# Substitutions in a minibinder against a DUF1579 protein

The target is a DUF1579 domain-containing protein from Planctomycetota, and the sequence shown may be just one domain of it.

Target sequence: MPPQFYRFIGGHETMTRKRMAALLLWVVAMAPLTGCMPKMTIEDLKAMKPQRPAELDRLDAFVGTWESTGECTMAGLDETVKARMTETYRWDGDGWYLVSSGMFSMDEMGDMKGTGVWMYDSKAKKYRMSWVDSMGGMAVGESRYDEKKDTWTMKGSGYGPMGKTTSKAWFKFVDPDTMEWEWSEYGMGGLMKIMSMKGTSRRK

The starting binder has 75 residues, and three of its helices meet the target.

Starting sequence: SRREKIERFVRKVKKELGLDPDYSMNEPMMLYILVNADDDELRKFLREMLEDNKDNPEIRKLIRELMKELFGEEA

Predicted starting complex, target first:
Amino acid sequence: MPPQFYRFIGGHETMTRKRMAALLLWVVAMAPLTGCMPKMTIEDLKAMKPQRPAELDRLDAFVGTWESTGECTMAGLDETVKARMTETYRWDGDGWYLVSSGMFSMDEMGDMKGTGVWMYDSKAKKYRMSWVDSMGGMAVGESRYDEKKDTWTMKGSGYGPMGKTTSKAWFKFVDPDTMEWEWSEYGMGGLMKIMSMKGTSRRK
Amino acid sequence: SRREKIERFVRKVKKELGLDPDYSMNEPMMLYILVNADDDELRKFLREMLEDNKDNPEIRKLIRELMKELFGEEA
């Protein structure tokens, strides 16, 4: 009879003794550990230093200066708005994270500047990124590479003049120096798309 | 009225999603867009909302109820 049924049907003396014995053995085994736990040493701290994950190497594909053009569609606007972007991606932090800096402009609007950071979260097995810009916005997101589609996907959330929004994007290299992409921004917890942009980036 | 139906829909969505104040800051813009859209634009927005909320049955129900109230449509 499985132990779970033995417990539910009122417990035989044998099962009760086995459960009590197992509990006592566990308590006795744990008591010395709790009472005699050694302090952490410097060697322990050195052993905890993370190793650079190989997945960061995939970000090499983004390194360099990119010039981009895009068309933006906004909810409630009949016309598309053209956008231009220049972004530079560089390794920093001894190759632990990728830093981007860029200038972004839309028709007749002033320039917006932004800075981003990309890293790899080994525990979650995801790339993560953050962003801040000169419109008072910030965002965080996560990304993964889909080998079947040969496509990067991203999702995120951010804050700016319109409050909290969420986003989705995909990026695809059509060759090493050309990337196609689409970005969509959503309001009200993802209920309604408020903006989307499609574009092409070319390595300078 | 059409405006009252849309406003009620937005209130039900907010209640269902439990949105905090940060999300509600973009509500006035979305209400303005929805209330002032013509019938074809509004149908397009509601169909996009269905596509973008495949994983939320309660939100999809609210969207379908609004489509039926406004246009008599089933989605």

The site centres on the target's strand, loop and strand from Y186 to I194, flanked by M162 to K164 and a loop carrying A75, G76 and D78. All structures and binding effects here are computed, not measured. Each mutant is made from, and compared with, the best design so far, called the template.

## Y23→M and I33→Y

In the binder's helix 2, Y23 touches target K164, M188 and G189, while I33 touches target A75, G76 and M192. Do Y23→M and I33→Y together make a better or a worse predicted binder?

Result: A far worse one, so the template stays. No reliable bound structure emerges, and neither substitution can be blamed individually.

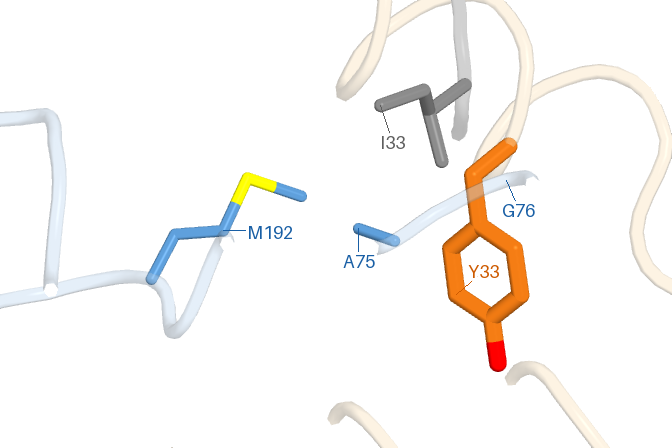
I33→Y beside target A75, G76 and M192, with the old side chain gray, the new one orange and the target blue. Throughout, dashed lines are the polar contacts of just the one model drawn; the text goes by what most predictions agree on, which may be fewer bonds.

## M25→G

Binder M25, in helix 2, rests against target G163. In which direction does M25→G shift predicted affinity?

Result: Upward, and this mutant becomes the template. G25 only grazes target M162. Binder L17 gains target G189, binder Y23 trades that contact for a hydrogen bond to the target K164 backbone, and binder D22 loses its contacts. Removing the side chain may let the binder settle differently.

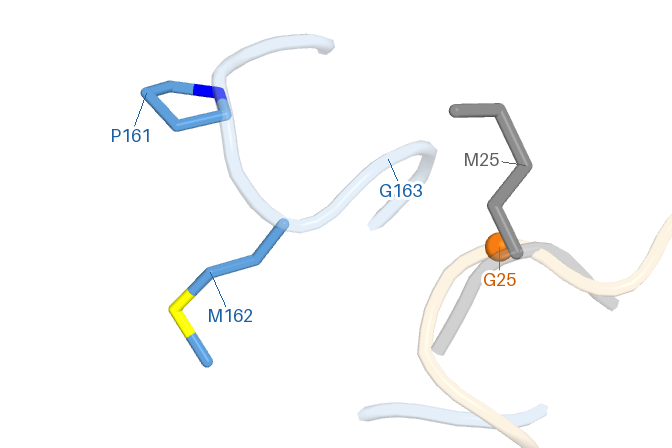
M25→G near target P161, M162 and G163.

## F45→Y

Binder F45, in helix 3, lies against target M192. Is the F45→Y mutant predicted to lose affinity?

Result: No, it gains affinity and becomes the template. Y45 keeps target M192, adds A75 and hydrogen-bonds to the G76 backbone, although binder Y23 loses its hydrogen bond. The added hydroxyl probably anchors the ring to this loop.

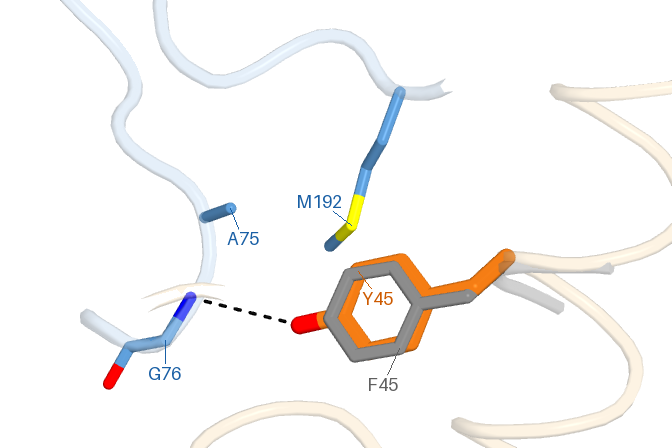
F45→Y with target A75, G76 and M192.

## M29→D

Binder M29, in helix 2, contacts target M162 and I194. Is the predicted effect of M29→D on affinity positive, negative or null?

Result: Strongly negative, and the substitution is dropped. The complex cannot be modelled with confidence. Burying a short, charged side chain against two hydrophobic ones is probably costly.

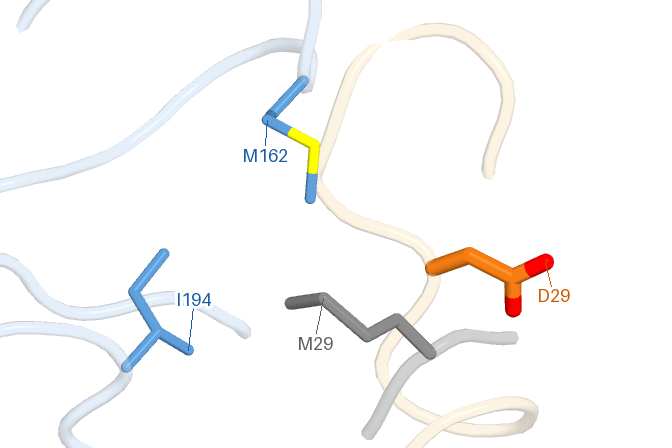
M29→D with target M162 and I194.

## L34→F

Binder L34, in helix 2, touches target M192. Does L34→F leave predicted binding better or worse than the template's?

Result: Worse, so leucine stays. F34 still touches target M192, and the contacts alone do not explain the decline.

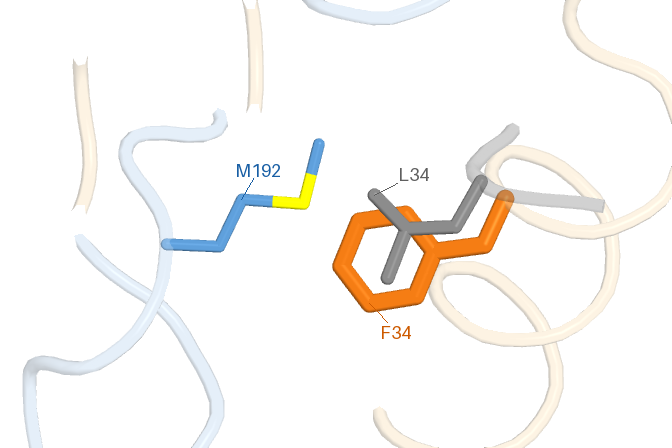
L34→F beside target M192.

## M49→V

Binder M49, in helix 3, sits against target L191 and M192. Would you expect a better or a worse binder from M49→V?

Result: The prediction is a much worse one, with no dependable binding arrangement, so methionine stays. Valine is also hydrophobic, but may be too short to reach these target residues.

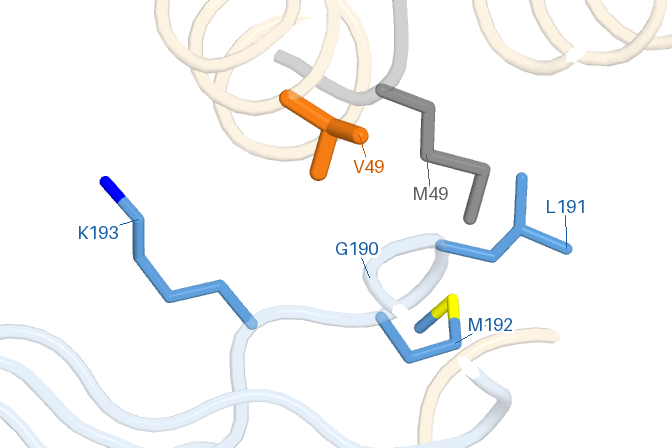
M49→V near target G190, L191, M192 and K193.

## V10→L and E41→K

Binder V10, in helix 1, touches target M188, and binder E41, in helix 3, lies near the like-charged target D78. Which way do V10→L and E41→K together move predicted affinity?

Result: Upward, and both enter the template. L10 retains target M188, while K41 forms a salt bridge with target D78. Turning repulsion into attraction plausibly helps, but neither substitution is tested alone.

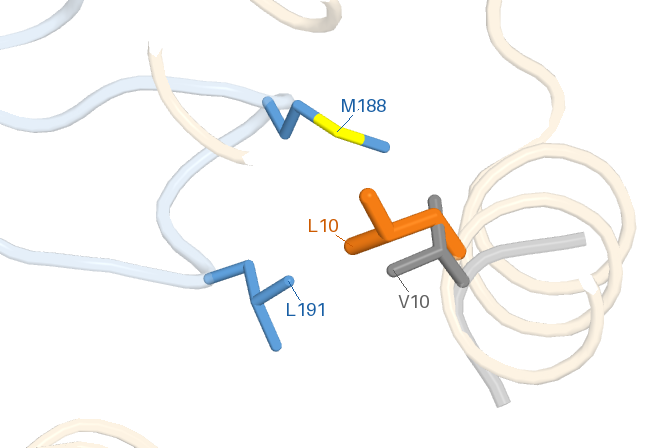
V10→L beside target M188 and L191.

## V13→A

Binder V13, in helix 1, nestles against target L191. Does V13→A cost predicted affinity?

Result: Yes, a great deal, and valine is kept. A13 hardly reaches target L191, and binder L10, L17 and M30 each lose a contact. New hydrogen bonds from binder Y23, N26 and Y45 to the target backbone do not compensate. Alanine probably leaves a gap in the hydrophobic packing.

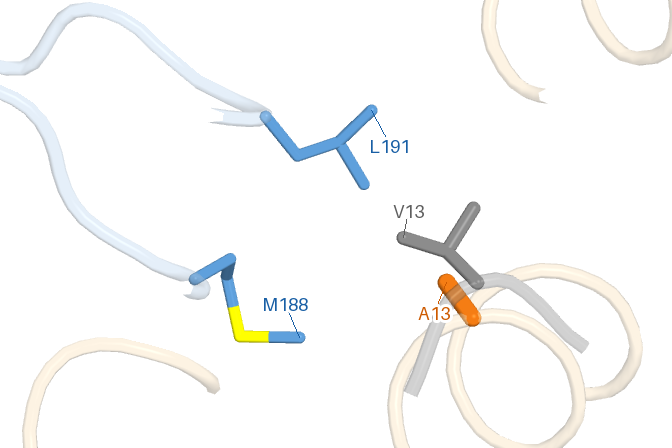
V13→A with target M188 and L191.

## Y45→L

Binder Y45 touches target A75 and M192 and hydrogen-bonds to the G76 backbone. Is the computed effect of Y45→L positive, negative or null?

Result: Negative, so tyrosine remains. L45 holds only target M192, presumably because it lacks both the reach and the hydroxyl to engage the neighbouring loop.

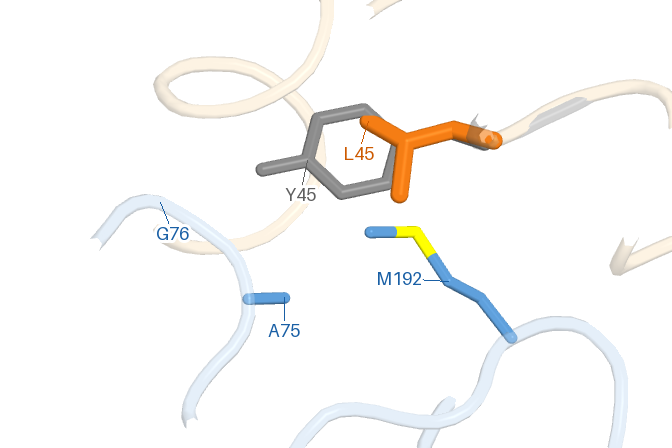
Y45→L near target A75, G76 and M192.

## M30→W

Binder M30, in helix 2, meets target G187, M188 and M192. Is binding predicted to be better or worse with M30→W?

Result: Far worse, and the template is unchanged. W30 touches target A75, M188, M192, K193 and I194, and binder D22 regains a backbone hydrogen bond, but binder L10, M29 and Y45 each lose a contact. The bulky ring seems to gain its contacts at its neighbours' expense.

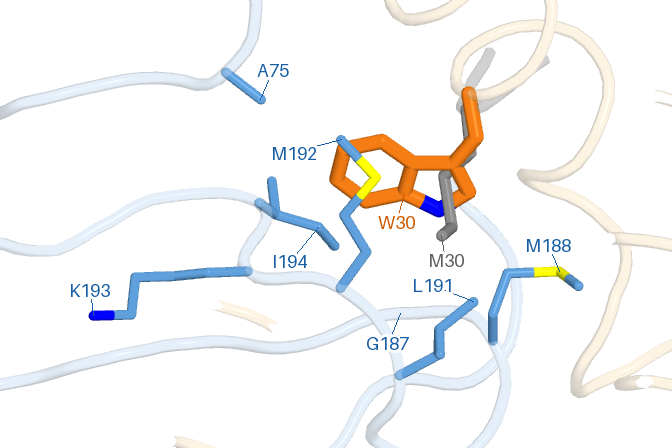
M30→W among target A75, G187, M188 and L191 to I194.

## I33→F

Binder I33 now rests on target A75 and G76. Does I33→F give a better or a worse predicted binder?

Result: A worse one, so isoleucine stays. F33 keeps both contacts and binder L19 gains target G189, but binder Y45 loses target A75. An aromatic ring may crowd this corner, which would also fit the earlier double mutant containing I33→Y.

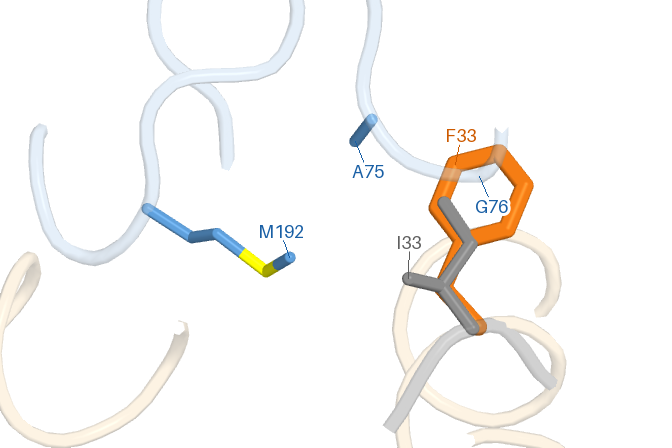
I33→F near target A75, G76 and M192.

## N53→S

Binder N53, in the loop after helix 3, hydrogen-bonds to the backbone of target L191. Where does N53→S send predicted affinity?

Result: Downward, and asparagine is retained. S53 makes no persistent contact with the target, probably being too short to reach that backbone.

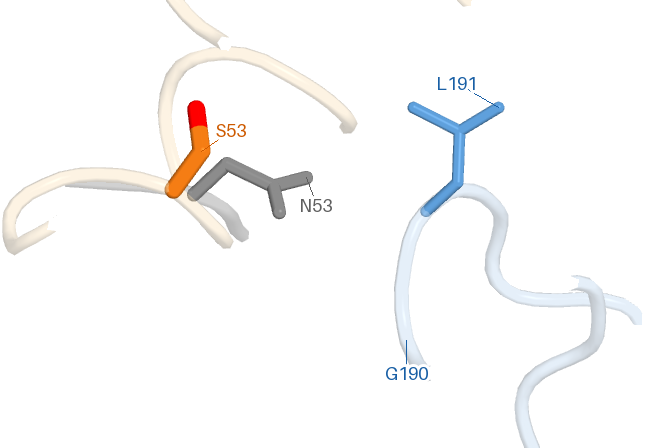
N53→S beside target G190 and L191.

## Y45→F

Binder Y45 spans target A75 and M192, with a hydrogen bond to the G76 backbone. Does Y45→F lose predicted affinity in the present template?

Result: Yes, so tyrosine stays. F45 keeps target A75 and M192 but loses the hydrogen bond, and a new backbone bond between binder N26 and target M162 does not make up for it. Since only the hydroxyl is removed, that group likely explains tyrosine's advantage.

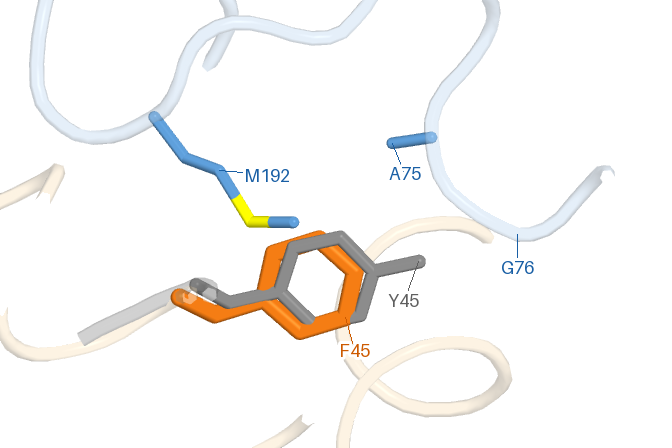
Y45→F with target A75, G76 and M192.

## M30→I

Binder M30 still contacts target G187, M188 and M192. Is the predicted effect of M30→I positive, negative or null?

Result: Positive, and this mutant becomes the template. I30 keeps those contacts and adds target I194, while binder N53 gains a hydrogen bond to the target G190 backbone. A compact, branched side chain seems to fill this space without tryptophan's crowding.

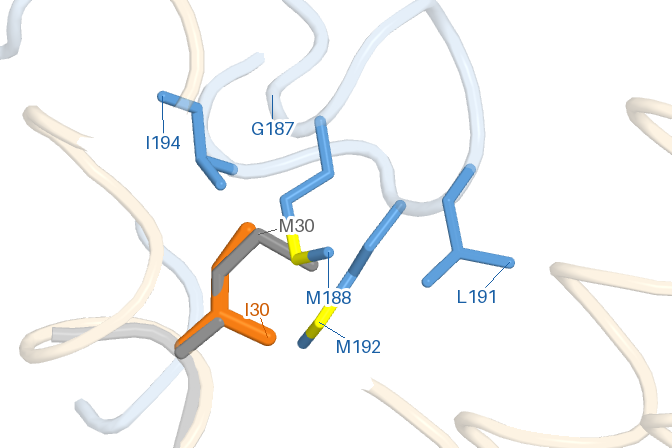
M30→I among target G187, M188, L191, M192 and I194.

## V13→L

Binder V13 remains against target L191. Does V13→L leave modelled binding better or worse?

Result: Much worse, so valine stays. L13 still touches target L191, but binder L17 loses target G189 and binder N53 loses its bond to target G190. With alanine also faring badly, this position appears to need a close match in size and shape.

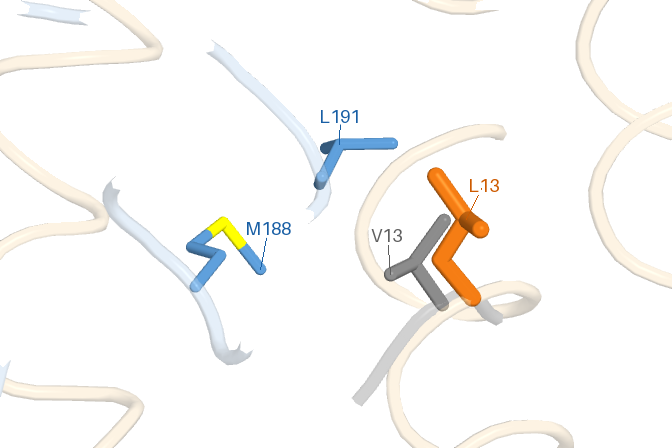
V13→L with target M188 and L191.

## S24→N

Binder S24, in helix 2, has no lasting contact with the target. Does S24→N make a better or a worse predicted binder?

Result: Neither; it stays comparable, and serine is kept. N24 also makes no lasting contact, which probably explains the indifference.

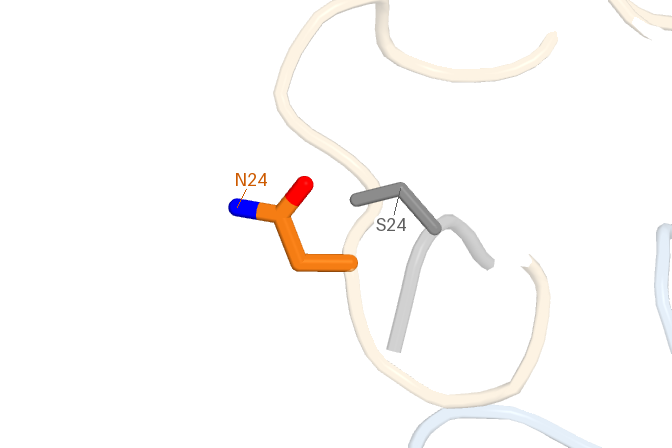
S24→N, with no target residue close enough to be drawn.

## The final design

The best design carries V10→L, M25→G, M30→I, E41→K and F45→Y. It is predicted to bind far better than the starting binder, and its interface is modelled with confidence.

Final sequence: SRREKIERFLRKVKKELGLDPDYSGNEPMILYILVNADDDKLRKYLREMLEDNKDNPEIRKLIRELMKELFGEEA

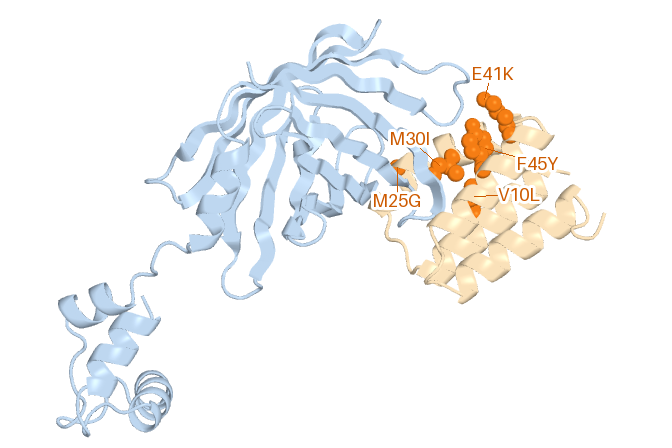
The whole final complex, with the target pale blue, the binder pale orange and the side chains that differ from the start as orange spheres.

## What this target wants

The predictions favor closely fitted hydrophobic side chains around target M162, M188, L191, M192 and I194. On the binder, that means valine at 13, methionine at 29 and 49, isoleucine at 30 and leucine at 34. Isoleucine at 33 suits the target's A75 and G76, and glycine is preferred to methionine at 25.

They also favor polar groups that reach the target backbone: binder Y45 to G76, and binder N53 to G190 and L191. Binder N26 and D52 supply further hydrogen bonds but are untested. Lysine at 41 complements target D78, though its benefit is seen only together with leucine at 10.

The predictions argue against a negative charge at 29, aromatic rings at 30, 33 or 34, shorter side chains at 49 or 53, alanine or leucine at 13, and losing the hydroxyl at 45.